The target is a tetratricopeptide repeat protein from Bacteroidota.

Target sequence: MTKLNLNPGDDQVLNNYAYFLSLEKRDLEKAREMAEKVVKKHPKNATYLDTYAWVLFQMGSYEEAFKYMDEALKHENEPSGVMLEHYGDILFHLGKISEAVTWWKKAEGSAEASDKLTQKIKDGKYHE

Starting minibinder: DDDDDAEFREKAREYVDKIIERTAEIDDDDEAQRFFDRGIELFLELFPGNSQIVNAVLPRGVRRFRKARRAR

The predicted pose of the binder on its target:
């Protein structure tokens, strides 16, 4: 099909497709390249930093995911439930379980939070 | 969260659900995956700027697609 050449919209589509690939845990190097391109172009965009961190998380690069999520949080005064839950997930995989639960609790009540959030908080464990 | 946003989210979920439903006739898992990917790609090109729809739709869609393939 014809590829649309949309300057801001292309970046958003590229970011969202990288996020999609990360959720499927497929083509993660492609997802990383796509998300990295968008973050380099928009280094203070919290949404793009969050996606890049999540791609890195899915690749098992938890320390690097942590760095980019920290950067995302610097640029967002009111983080989305997705960002809050992602940060908790990253903290859990770094062995920081008490902190993970604290951040998961910050995501409670958000329409964007996963259907696993309540269980994560209850068990103190990551659920997929 | 007003009525228009909720209605757009529901229509987006329905769109992705229809894509998944169409994969039910595809026996080959790789072919089904390619069909699903193309449907999502088109969907994202139509609604590039709406993170609320993406967050409400993609994780759910991926889980539902995988569940549908496993149930075969």
């Amino acid at each position: 099909m014809t590829k649309l050449n949309l300057n801001p919209g292309d970046d958003q589509v590229l970011n969202n497709y990288a996020y999609f690939l990360s959720l499927e845990k497929r083509d993660l190097e492609k997802a990383r390249e796509m998300a990295e391109k968008v973050v380099k172009k928009h280094p203070k965009n919290a949404t793009y930093l969050d996606t890049y961190a999540w791609v890195l998380f899915q690749m098992g690069s938890y320390e690097e995911a942590f760095k980019y999520m920290d950067e995302a949080l610097k640029h967002e005064n009111e983080p989305s439930g997705v960002m809050l839950e992602h940060y908790g997930d990253i903290l859990f995989h770094l062995g920081k379980i008490s902190e993970a639960v604290t951040w998961w609790k910050k995501a409670e009540g958000s329409a964007e939070a996963s259907d696993k959030l309540t269980q994560k908080i209850k068990d103190g464990k990551y659920h997929e | 969260d007003d009525d228009d946003d909720a209605e757009f989210r529901e229509k987006a979920r329905e769109y992705v659900d229809k894509i998944i439903e169409r994969t039910a006739e595809i026996d080959d898992d790789d072919e089904a995956q390619r069909f699903f990917d193309r449907g999502i790609e088109l969907f994202l090109e139509l609604f590039p700027g709406n993170s609320q729809i993406v967050n409400a739709v993609l994780p759910r869609g991926v889980r539902r697609f995988r569940k549908a393939r496993r149930a075969r």

Every structure and effect described here comes from a computer prediction, not a measurement.

The first candidate changes the binder with I40→T, P48→M and Q52→E. The predicted verdict: strongly destabilizing for binding. In the starting design, our reference, I40 rests against target F20, while P48 and Q52 only graze the target. The candidate finds no convincing placement. Putting polar threonine against an aromatic ring may be the cause, but the changes can't be separated.

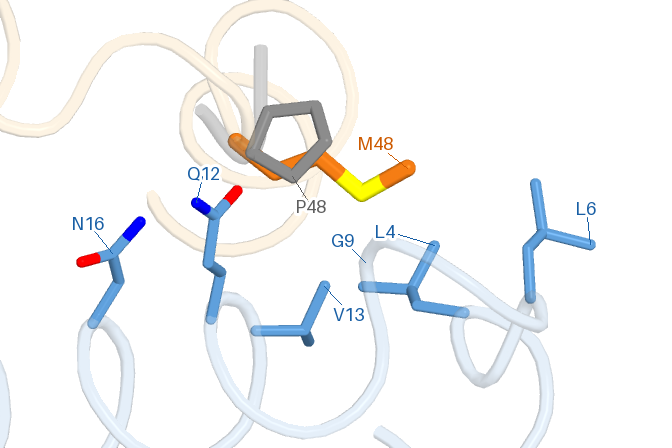
P48→M near target Q12, V13 and N16, with the old side chain gray, the new one orange and target residues blue. Dashes in these pictures mark polar contacts in a single prediction; the description keeps to bonds found in a majority of the models.

For L58→V, V62→E and F65→L, the computed call is far worse. In the reference, L58 lies against target F20, V62 covers target F20, L23 and E24, and F65 skims E24. No reliable complex emerges, perhaps because glutamate brings a charge onto a greasy patch beside another acid.

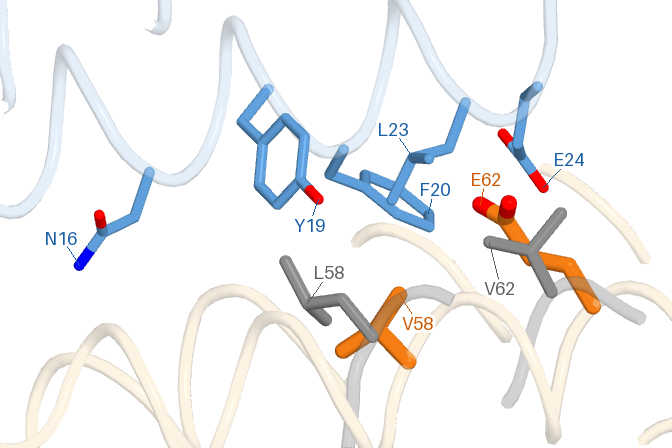
V62→E and L58→V, overlaid on the reference pose near target F20, L23 and E24.

With L44→S, the modelled grip on the target loosens drastically. Leucine nestles against target N16 and Y17, and with serine the binder has no dependable position. This lone change suggests that the site needs more nonpolar bulk than serine offers.

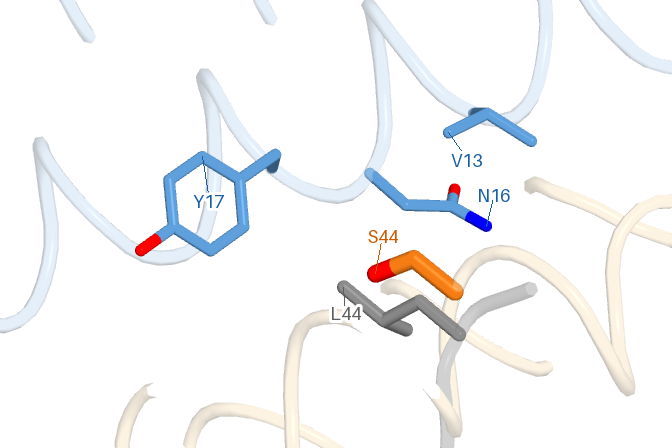
L44→S beside target V13, N16 and Y17.

The thing to know about Q33→N, D37→V and V54→I is that together they weaken the predicted interaction. The shorter N33 loses glutamine's hydrogen bond to target E24. V37 still meets target F20 but cannot keep the salt bridge to target R26, while I54 stays against target N16. The binder also shifts, so the lost polar contacts may be only part of the explanation.

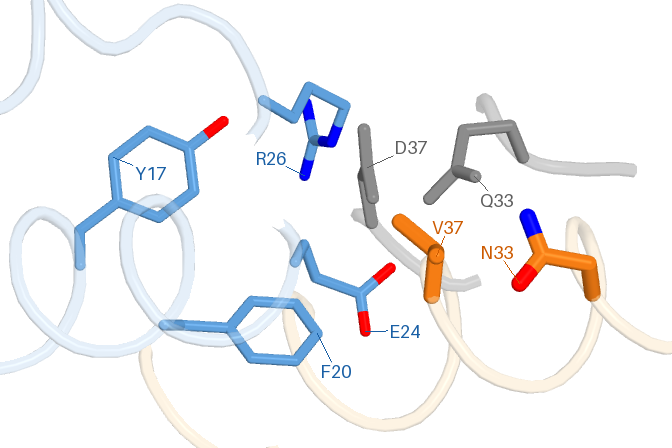
D37→V and Q33→N with target F20, E24 and R26.

Next come V54→Y, N55→H and P59→V. Verdict: predicted to destabilize binding. Y54 remains on target N16, H55 trades target E112 for Y19 and a hydrogen bond to T51, and V59 reaches target Y19 as well as L23. These mostly look like gains, so the contacts don't explain the result.

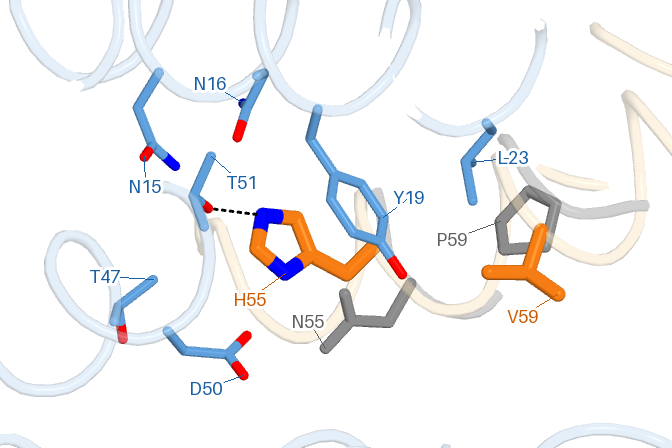
N55→H and P59→V near target Y19, L23 and T51.

On D37→Q, L58→F and R66→A, the prediction comes back far worse. The changes remove the charge that pairs with target R26, enlarge a side chain lying on target F20, and drop the arginine that bonds to the backbone of target E24. With no trustworthy complex to inspect, any of these could be responsible.

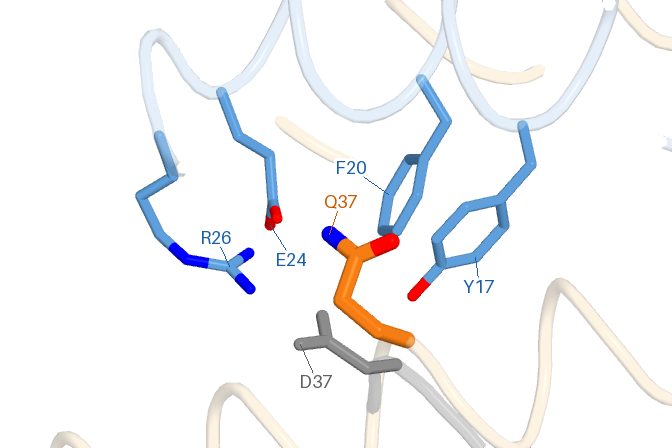
D37→Q, overlaid on the reference pose near target F20, E24 and R26.

With L44→I, Q52→K and V54→T, the expected grip tightens. I44 keeps target N16 and Y17 and adds V13, a natural partner for a branched hydrophobic side chain. K52 forms a salt bridge with target E76, where glutamine only brushed target E112, and T54 stays on target N16. The binder shifts too, so credit is hard to assign. This candidate becomes the reference.

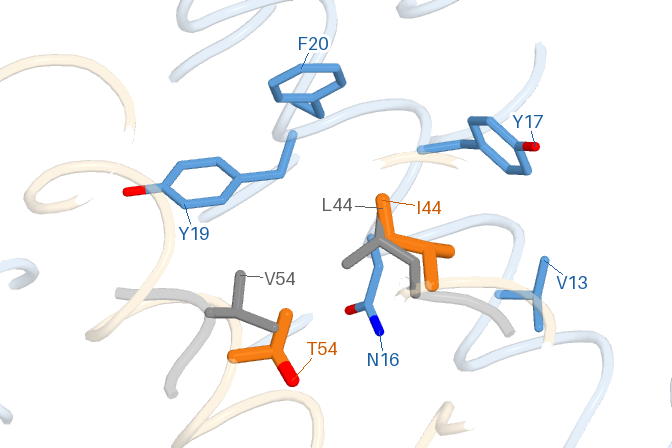
L44→I and V54→T against target V13, N16 and Y17.

What I44→R, L58→F and P59→I do is greatly weaken the modelled interaction. In the reference, I44 sits on target V13, N16 and Y17, L58 on target Y19, and P59 on target Y19 and L23. The candidate has no clear binding mode. A long, charged arginine plausibly fits poorly at 44, though L58→F also appeared in an earlier large loss.

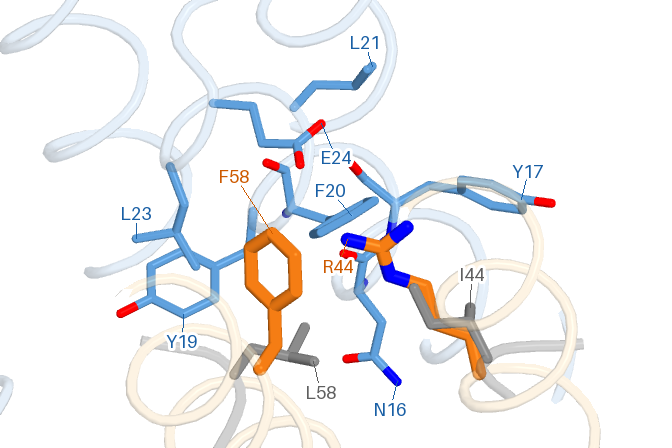
I44→R and L58→F, overlaid on the reference pose near target N16, Y17, Y19 and F20.

The next changes are Q33→R, A56→L and P59→V. The computed verdict: stabilizing for binding. R33 turns a hydrogen bond with target E24 into a salt bridge. L56 extends beyond alanine's contact with target E112 to cover S80 and V82. V59 keeps target L23 but leaves Y19, and binder L58 returns to target F20. P59→V also featured in a losing candidate, so its own value is uncertain. All three enter the reference.

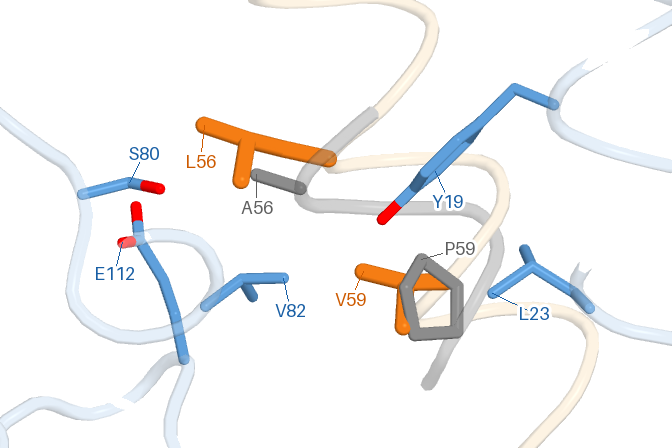
P59→V and A56→L with target L23, S80, V82 and E112.

For D37→W, G49→H and V59→L, the call is no real difference in predicted binding. W37 gives up the salt bridge to target R26 but spreads over target F20, E24 and R26. H49 makes a backbone hydrogen bond to target Q12, and L59 adds target V82. Binder E41 now pairs with R26, which may compensate. The reference stays.

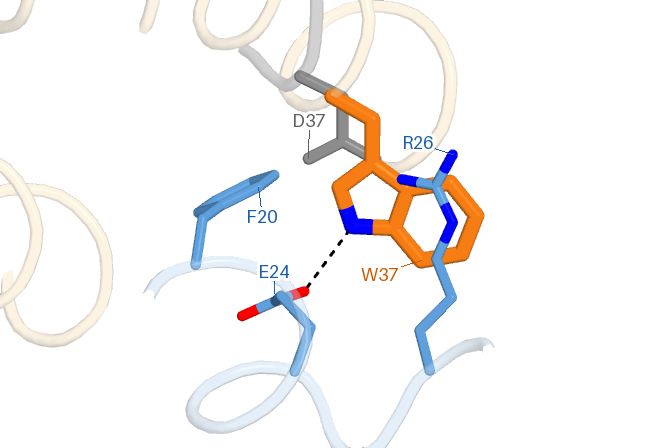
D37→W beside target F20, E24 and R26.

Under D37→Y, K52→H and R66→K, the computed grip loosens. Y37 covers the same residues as tryptophan did, again without the salt bridge. H52 loses lysine's links to target E76 and the E78 backbone, and K66 loses arginine's hydrogen bond to the backbone of target L23. Since an aromatic at 37 was tolerated before, 52 and 66 are reasonable suspects.

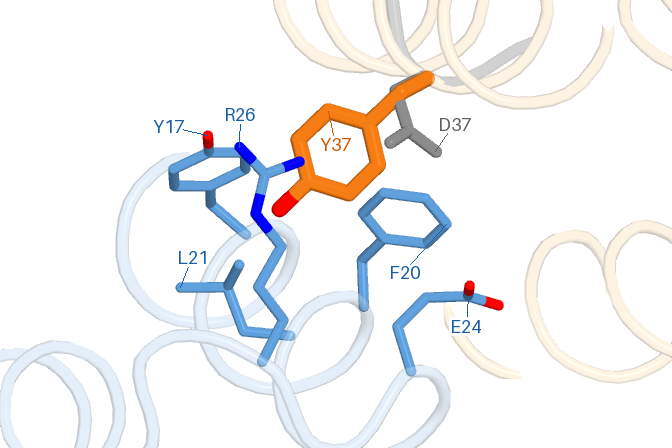
D37→Y near target F20, E24 and R26.

The thing to know about R9→K is that it leaves the predicted interaction about where it was. Lysine pairs with target E112, where arginine had no lasting contact, while binder L56 slips off target S80. A new salt bridge evidently guarantees nothing, and the change is not kept.

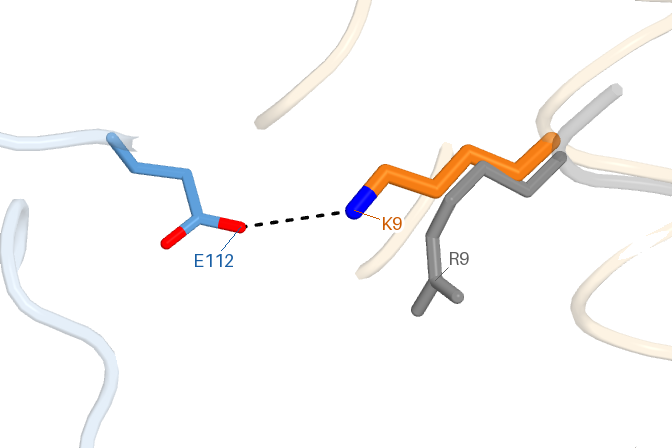
R9→K with target E112.

The next candidate carries I40→W. Its modelled verdict: severely destabilizing for binding. Isoleucine fits against target F20, but with tryptophan no credible complex appears. Both are hydrophobic, so size or shape is the likely problem.

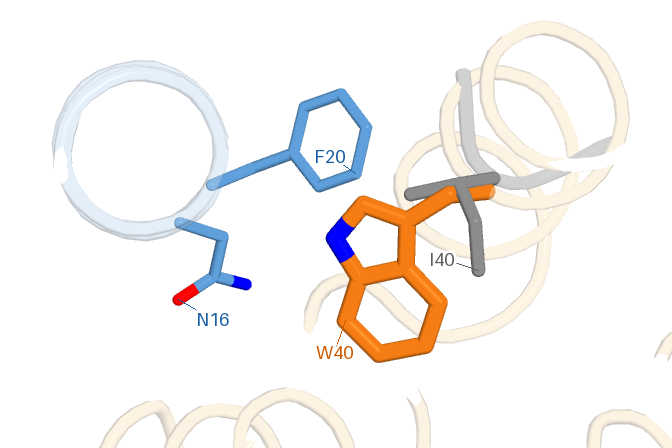
I40→W beside target N16 and F20.

For E45→P, the prediction is roughly a tie. Glutamate only skirts target K3, L4 and N5, whereas proline settles onto L4. This edge of the interface seems to matter little, and the reference keeps E45.

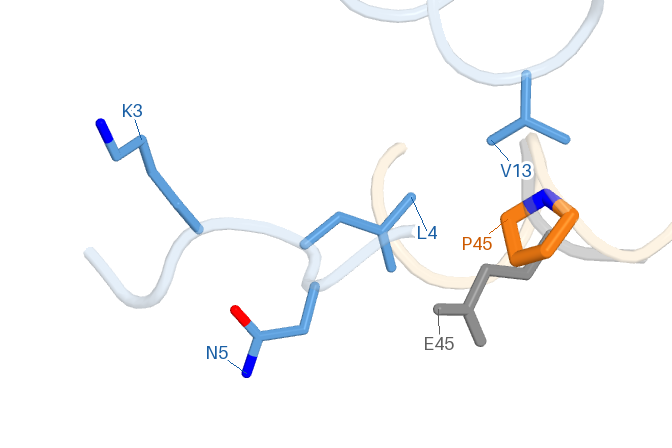
E45→P near target K3, L4 and N5.

With R38→A, S51→D and L56→A, the predicted grip loosens sharply. R38 had little contact to lose. D51 exchanges a hydrogen bond to target N16 for one to target Y48, A56 no longer reaches target S80 or V82, and binder L58 leaves target F20. Lost hydrophobic packing is a plausible cause, as is pressing a charged aspartate into the interface.

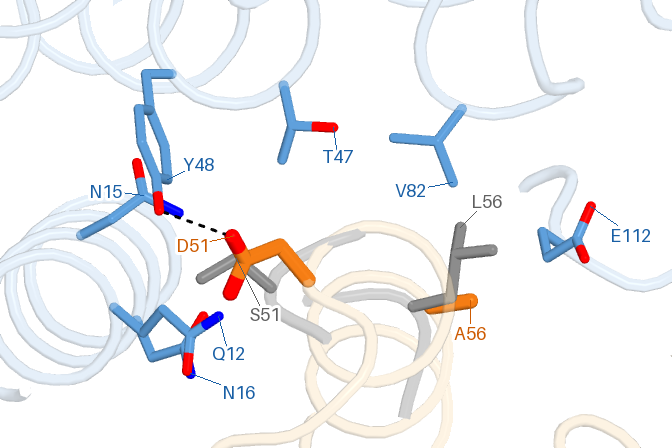
S51→D and L56→A with target N16, Y48, V82 and E112.

What P48→S does is strengthen the expected interaction. Proline hovers near target Q12, V13 and N16, while serine makes a backbone hydrogen bond to Q12. Binder S51 and N55 also gain hydrogen bonds to target N16. Removing proline's rigid ring may let the loop settle more closely. The change is kept.

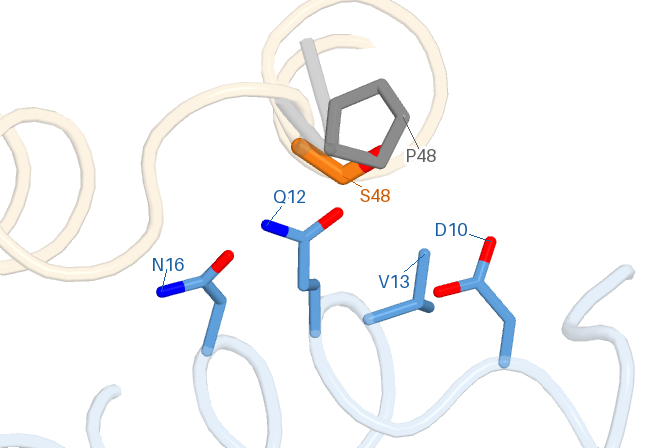
P48→S near target Q12, V13 and N16.

That candidate is the best overall, and is predicted to bind far better than the start. It carries Q33→R, L44→I, P48→S, Q52→K, V54→T, A56→L and P59→V.

Final sequence: DDDDDAEFREKAREYVDKIIERTAEIDDDDEARRFFDRGIELFIELFSGNSKITNLVLVRGVRRFRKARRAR

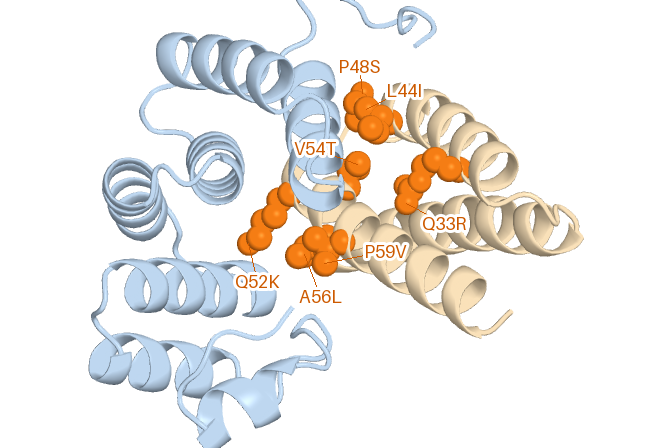
The final complex, with the target pale blue, the binder pale orange and side chains that differ from the start as orange spheres.

The predictions favor a binder whose second and third helices lay a hydrophobic face over target Y19, F20 and L23, using F36, I40, L58, V59 and V62. They favor medium-sized aliphatic side chains on either flank too: binder I44 against target V13, N16 and Y17, and binder L56 against target V82. The evidence is clearest at 40 and 44, where single changes are enough to disrupt the modelled complex.

Around that face, the preferred design matches charges, pairing binder R33 and R66 with target E24, binder D37 with target R26, and binder K52 with target E76, although none of these is tested alone. Serine is favored over proline at loop position 48, where the backbone can bond to target Q12.

The predictions argue against tryptophan at 40 and serine at 44. More tentatively, since these come in combinations, they disfavor threonine at 40, charges at 44, 51 or 62, resizing L58 and shrinking L56.